Nanobody design against a Prochlorococcus DUF3143 domain-containing protein

The nanobody covers a surface made mostly of beta strands on its target, a DUF3143 domain-containing protein from Prochlorococcus. Nonpolar side chains lie there among lysines, glutamates and an arginine, and one strand offers its backbone for hydrogen bonding.

Target sequence: MFPSDTPINQHSLQALELWLKDLGATQDIENLSKWNLLLSNWNATIVFEQDDLSVIWESGGKLTKRLFSYCINREDIENAILQGP

Starting nanobody: EVQLLESGGGEVQPGGSLRLSCAASGFTVSNYGMSWYRQAPGKQREWVSYIDTANTIFYAESVKGRFTISRDNAKNTLYLQMSSLRAEDTAVYYCAKLDESETEYDIEDAIDVWGQGTLVTVKP

Here is the predicted structure of the unmutated complex.
């Protein structure tokens, strides 16, 4: 697959699924576009939407949402997800 | 004019159930994130549930497994089905609409319209 400094929209679906699986995320059984990633300080929900990649972080009843353009490099999105809101 | 009108509140015995409705006008409910909040007397307003435009659903830990958020697009209405009600669920419940045009935001900060509230009282 493409290097991590490649925009998300240039990855195959399989490459993106492997990326999230390797990151430790689990795919939702009923919504295959939805992934859950449990982090030490947050519970992250990652959703491949039509125009953007959506991330919602939950901690202590607070939810923070961020949208990422599919033109952003995979490594930049990965770093943002892991760092938290 | 965008408006939210809650209904369905009332008195209920512990362990009982209620369904709250939030009728929306001036916008299509499925095009926006929607949320329920509640405020008990003397306490701060607290988040209860959220459903986003992709139908991803979140619940506060205190209500998880007992409350269900949903919406009926034909009726342009958001619902909160409450079951196994407890005394601590007594509160005024508010429906809220989010303006999700921002690329990064705390969900509560994105709320642009609140309903007037409906009172739920769980009898001792």

All structures and binding effects here come from computer modelling, not from measurement. Residues are numbered sequentially along each chain, without an antibody numbering scheme. Each variant is compared with the parent sequence, the best design up to that point, and its replacements carry forward only where stated.

1. What happens on changing aspartate 52 to proline in the binder's CDR2 loop, where Asp52 lies near the like-charged target Glu49? Prediction: The variant scores level with the parent sequence. Pro52 only grazes target Lys65, and removing the possible repulsion brings no evident gain.

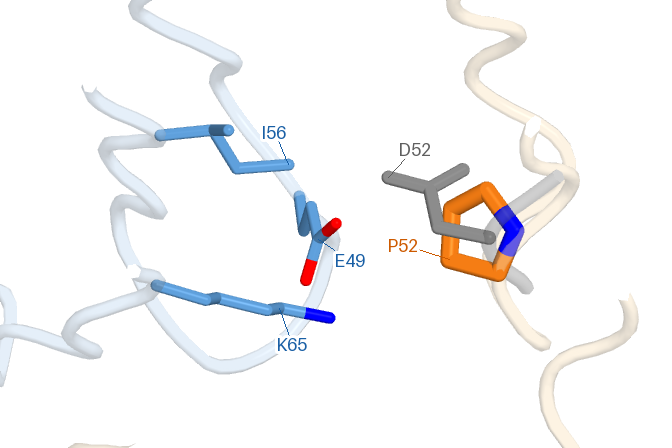
Aspartate 52 to proline, with the old side chain gray, the new one orange, and target Glu49, Ile56 and Lys65 blue. These views use one predicted model apiece and draw its polar contacts as dashes; the text follows the consensus of the predictions, so the two can differ.

2. In CDR2, Phe58 rests against target Thr45, Ile56 and Leu63. How does phenylalanine 58 to tyrosine fare? Prediction: Predicted binding is essentially unchanged. Tyr58 keeps the Thr45 and Ile56 contacts but leaves Leu63, suggesting that this last contact is dispensable.

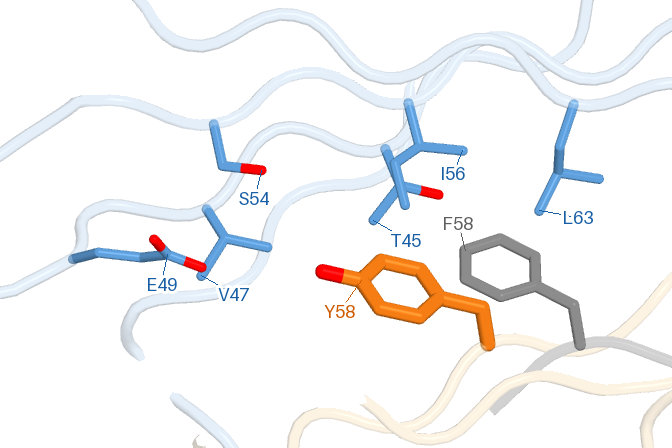
Phenylalanine 58 to tyrosine, with target Thr45, Ile56 and Leu63.

3. Binder Thr56 touches target Lys34, while Tyr105 in CDR3 lies against target Lys65 and pairs with its backbone. What follows from threonine 56 to isoleucine plus tyrosine 105 to proline? Prediction: The pair is disfavored by the calculation, and no reliable bound arrangement emerges. Proline lacks an amide hydrogen and may disrupt the pairing, though either replacement could be responsible.

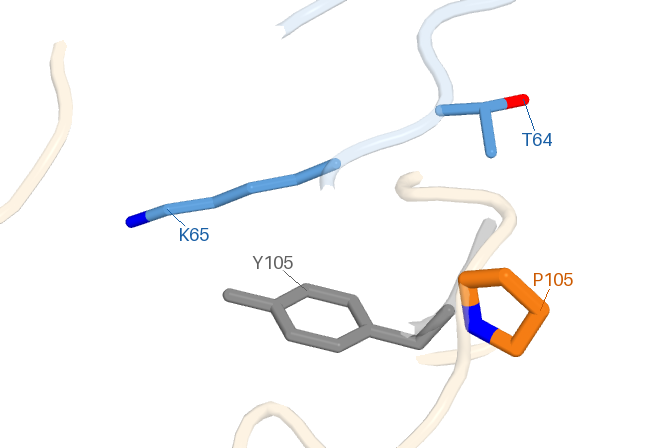
Tyrosine 105 to proline, with target Thr64 and Lys65.

4. Ala54 in CDR2 lightly brushes target Glu49. What does alanine 54 to glutamate do? Prediction: It scores about the same as the parent sequence. Glu54 now leans on Glu49, and repulsion between the acids may cancel the benefit of closer packing.

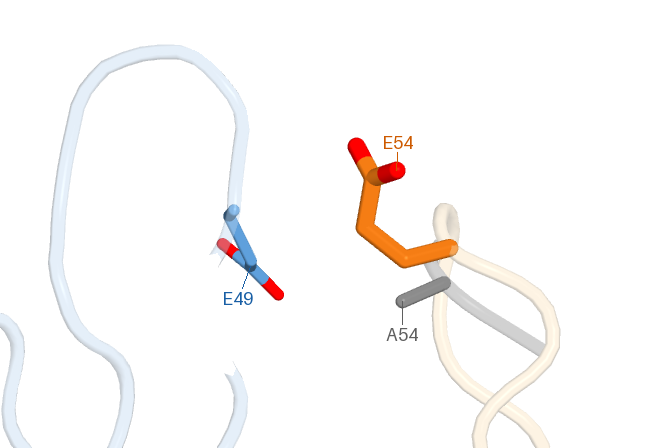
Alanine 54 to glutamate, beside target Glu49.

5. Ile107 in CDR3 packs against target Leu63 and shares a backbone hydrogen bond with it. How does isoleucine 107 to valine compare? Prediction: Predicted binding is improved, and this becomes the parent sequence. Val107 keeps both interactions, while binder Asp106 stops packing against target Lys62. The smaller side chain may fit more easily, but the contacts do not explain the gain.

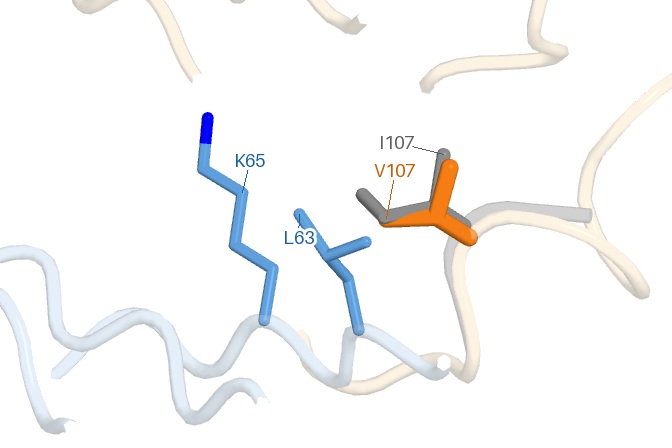
Isoleucine 107 to valine, with target Leu63 and Lys65.

6. With binder Val107 holding those contacts to target Leu63, what comes of valine 107 to tyrosine? Prediction: The variant scores far below the parent sequence. It cannot be placed reliably on the target, perhaps because a bulky ring fits poorly beside the paired backbones.

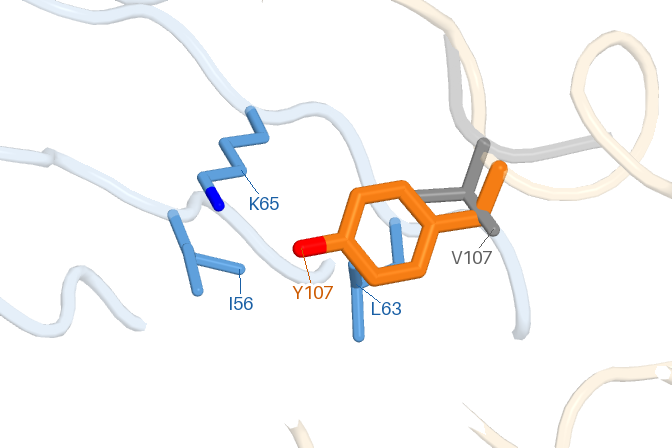
Valine 107 to tyrosine, with target Ile56, Leu63 and Lys65.

7. Binder Tyr105 meets target Lys65 through packing and a backbone hydrogen bond. What is the effect of tyrosine 105 to glutamate? Prediction: Predicted binding is greatly reduced, with no dependable model of the complex. An opposite charge apparently cannot substitute for a ring lying along the lysine's hydrocarbon chain.

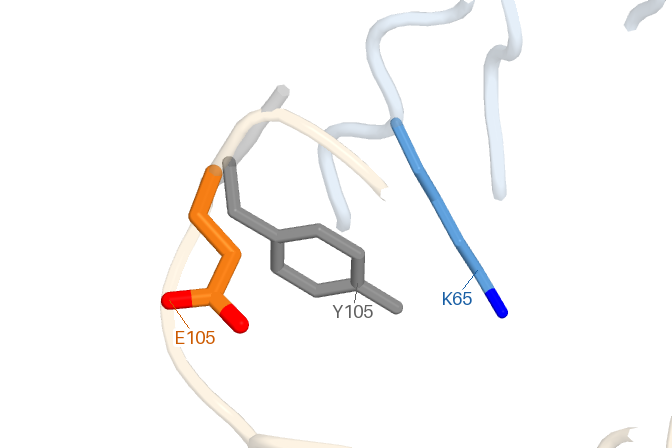
Tyrosine 105 to glutamate, beside target Lys65.

8. What about tyrosine 105 to arginine, at the same contact with target Lys65? Prediction: This is a far poorer predicted binder, and its placement is uncertain. Repulsion from the lysine may contribute, but the losses with both charges point toward the missing ring.

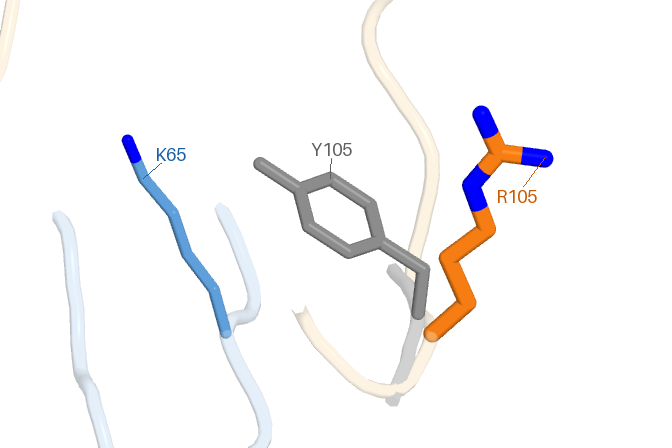
Tyrosine 105 to arginine, beside target Lys65.

9. In CDR3, Thr103 pairs with the backbone of target Leu67, while Asp106 forms a salt bridge with target Lys62 and a hydrogen bond with Thr64. How does threonine 103 to glutamine with aspartate 106 to valine fare? Prediction: The calculation shows no clear preference. Gln103 retains the backbone bond, and Val106 rests on Lys62, possibly making up for the lost polar interactions.

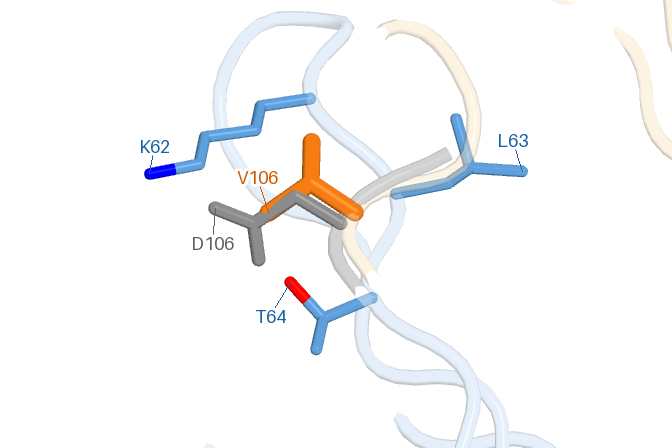
Aspartate 106 to valine, with target Lys62, Leu63 and Thr64.

10. Binder Glu104 lies against target Arg66 in a salt bridge, and binder Asp106 engages target Lys62 and Thr64. What results from glutamate 104 to glutamine plus aspartate 106 to glutamate? Prediction: The variant scores above the parent sequence, and both replacements are kept. Gln104 still packs against Arg66, while Glu106 merely skims target Leu63 and Thr64. Both salt bridges disappear, so the contacts leave the gain unexplained.

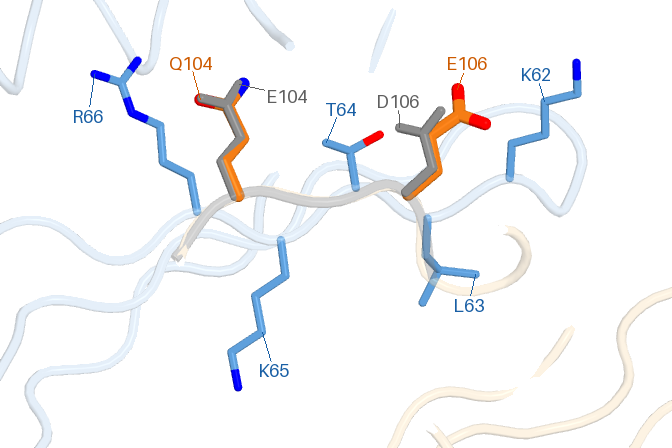
Glutamate 104 to glutamine and aspartate 106 to glutamate, along target Lys62 to Arg66.

11. Binder Thr103 bonds to target Leu67 through the backbone. What does threonine 103 to valine do? Prediction: Predicted binding is reduced. That bond survives, while binder Ile57 gains a backbone hydrogen bond to target Lys34 and binder Phe58 leaves target Leu63. Since glutamine is tolerated in variant 9, position 103 may prefer a polar side chain.

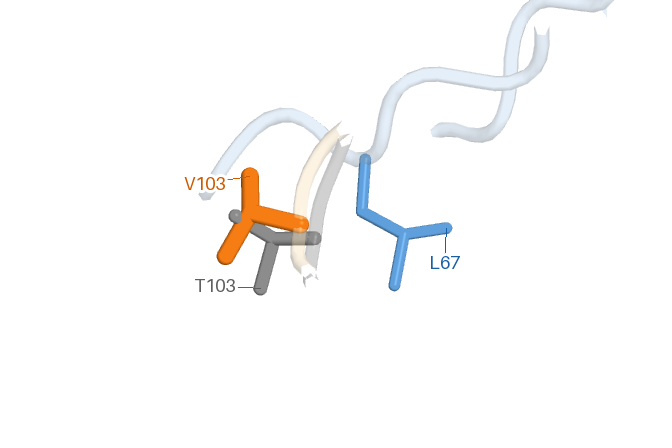
Threonine 103 to valine, beside target Leu67.

12. The ring of binder Tyr105 lies along target Lys65, with their backbones paired. How does tyrosine 105 to isoleucine compare? Prediction: It is strongly disfavored by the calculation. Ile105 keeps the backbone bond but loses the packing, and a salt bridge from binder Glu100 to Lys65 does not compensate. Nonpolar character alone seems insufficient without a flat ring.

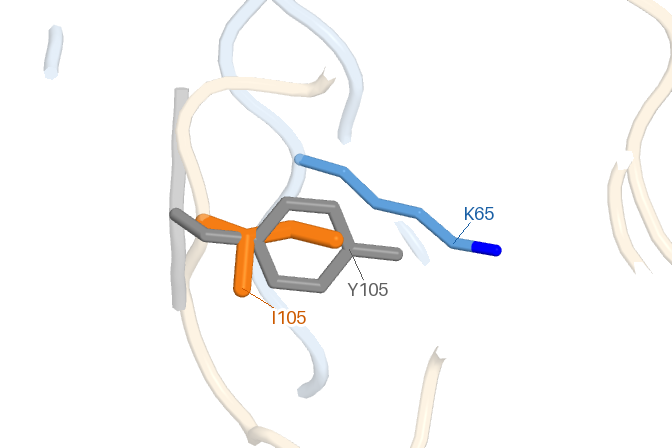
Tyrosine 105 to isoleucine, beside target Lys65.

13. Ile57 in CDR2 makes only glancing contact with target Lys34. What follows from isoleucine 57 to threonine? Prediction: The result is a poorer predicted binder. Thr57 has no persistent target contact. So small a contact change explains little, though isoleucine may help support the loop.

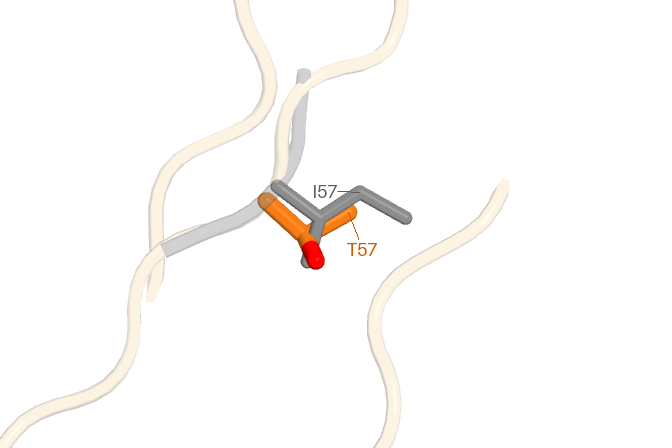
Isoleucine 57 to threonine, with no target residue near enough to draw.

14. Binder Phe58 covers target Thr45, Ile56 and Leu63. What is the effect of phenylalanine 58 to leucine? Prediction: The calculation favors it, and Leu58 joins the parent sequence. It keeps the Thr45 and Ile56 contacts. Binder Tyr50 now reaches target Ile56 and hydrogen-bonds to Lys65, and the backbone of binder Ile57 bonds to target Lys34. A smaller nonpolar residue may let CDR2 settle closer.

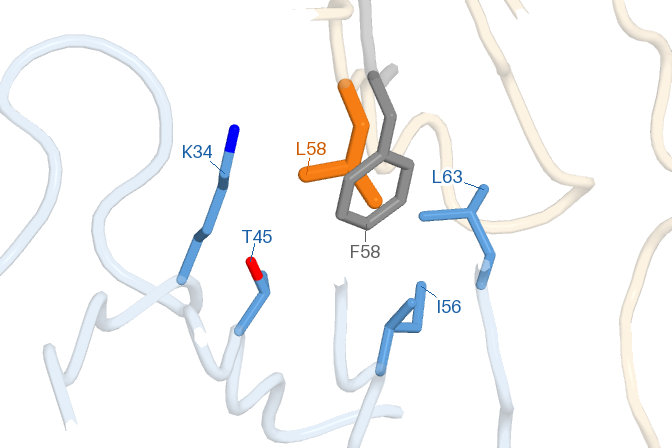
Phenylalanine 58 to leucine, with target Lys34, Thr45, Ile56 and Leu63.

15. Binder Gln104 rests on target Arg66, and binder Tyr105 on target Lys65. How does glutamine 104 to tryptophan with tyrosine 105 to phenylalanine fare? Prediction: This is a better predicted binder, and both replacements carry forward. The contacts persist, including the backbone bond at 105, and binder Glu100 gains a salt bridge to Lys65. Tryptophan may offer arginine a broad stacking face, but its contribution cannot be separated from phenylalanine's.

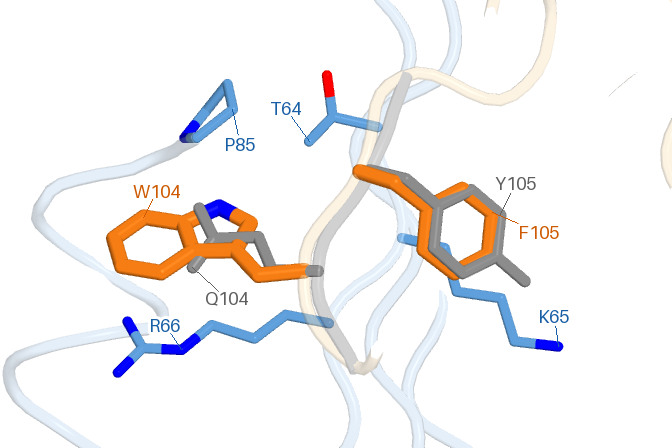
Glutamine 104 to tryptophan and tyrosine 105 to phenylalanine, with target Lys65, Arg66 and Pro85.

16. The backbone of binder Ile57 bonds to target Lys34, and binder Val107 pairs and packs with target Leu63. What comes of isoleucine 57 to glutamine plus valine 107 to tyrosine? Prediction: Predicted binding is sharply reduced. Both backbone bonds remain and Tyr107 spreads over target Ile56, Leu63, Thr64 and Lys65, but binder Tyr50 loses its hold on Ile56 and Lys65. Crowding by the new ring would fit variant 6, although Gln57 may also contribute.

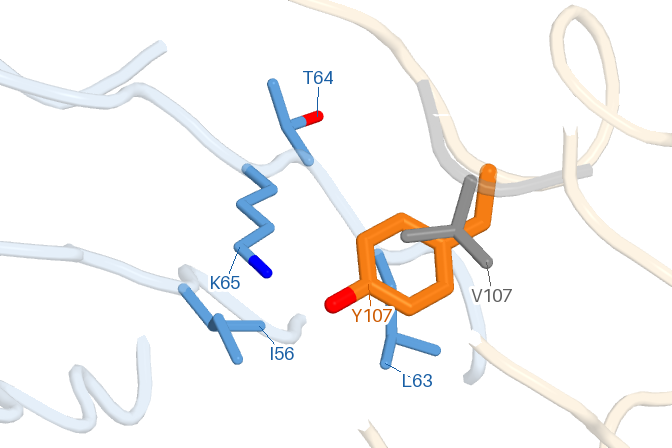
Valine 107 to tyrosine, with target Ile56, Leu63, Thr64 and Lys65.

17. Binder Phe105 engages target Lys65, and binder Glu106 now lies against target Lys62 in a salt bridge. What happens with phenylalanine 105 to tyrosine and glutamate 106 to leucine? Prediction: The variant roughly ties with the parent sequence. Tyr105 preserves the Lys65 contacts, while Leu106 scarcely meets the strand, suggesting that the salt bridge is not essential.

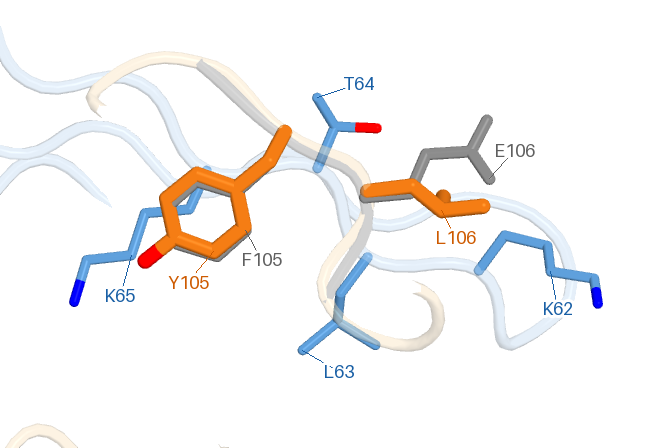
Phenylalanine 105 to tyrosine and glutamate 106 to leucine, along target Lys62 to Lys65.

18. Binder Thr56 now sits against target Val47, and binder Glu100 forms a salt bridge with target Lys65. How does threonine 56 to arginine with glutamate 100 to tyrosine compare? Prediction: It scores far below the parent sequence. Arg56 contacts target Thr45, Val47, Ser54 and Ile56 and forms a salt bridge with Glu49, but approaches the positive Lys65. Tyr100 makes no lasting contact. Taking an acidic partner from Lys65 while adding a like charge nearby may outweigh the new interactions.

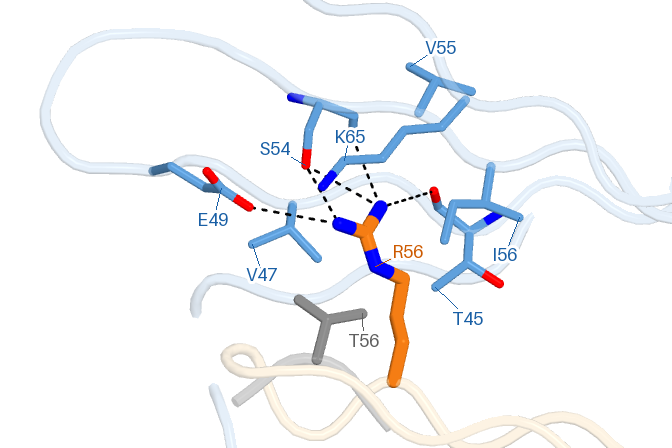
Threonine 56 to arginine, with target Thr45, Val47, Glu49, Ser54, Ile56 and Lys65.

The best design overall is variant 15, which carries Leu58, Trp104, Phe105, Glu106 and Val107. It is a far better predicted binder than the starting nanobody, and its interface is modelled with confidence.

Final nanobody: EVQLLESGGGEVQPGGSLRLSCAASGFTVSNYGMSWYRQAPGKQREWVSYIDTANTILYAESVKGRFTISRDNAKNTLYLQMSSLRAEDTAVYYCAKLDESETWFEVEDAIDVWGQGTLVTVKP

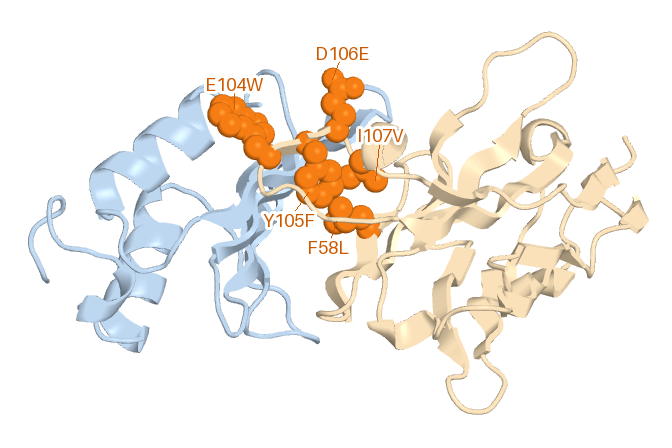
The final complex, with the target pale blue, the binder pale orange, and side chains that differ from the start as orange spheres.

For this target, the predictions favor a CDR3 whose backbone at 103, 105 and 107 pairs with target Leu67, Lys65 and Leu63. They favor phenylalanine or tyrosine at 105, a compact valine at 107 and probably a polar residue at 103. Tryptophan at 104 appears to suit target Arg66, and 106 accepts acidic or nonpolar residues, though both readings rest on paired replacements. In CDR2, isoleucine at 57 and leucine at 58 are preferred, with Leu58 and Tyr50 covering target Ile56 while framework Trp47 covers target Glu58, Gly61 and Leu63.

The calculations argue against charged or aliphatic residues at 105, a bulky ring at 107, and adding positive charge near target Lys65 while removing its partner, binder Glu100. Overall, they appear to reward side chains that fit around the paired backbones more than additional contacts or salt bridges.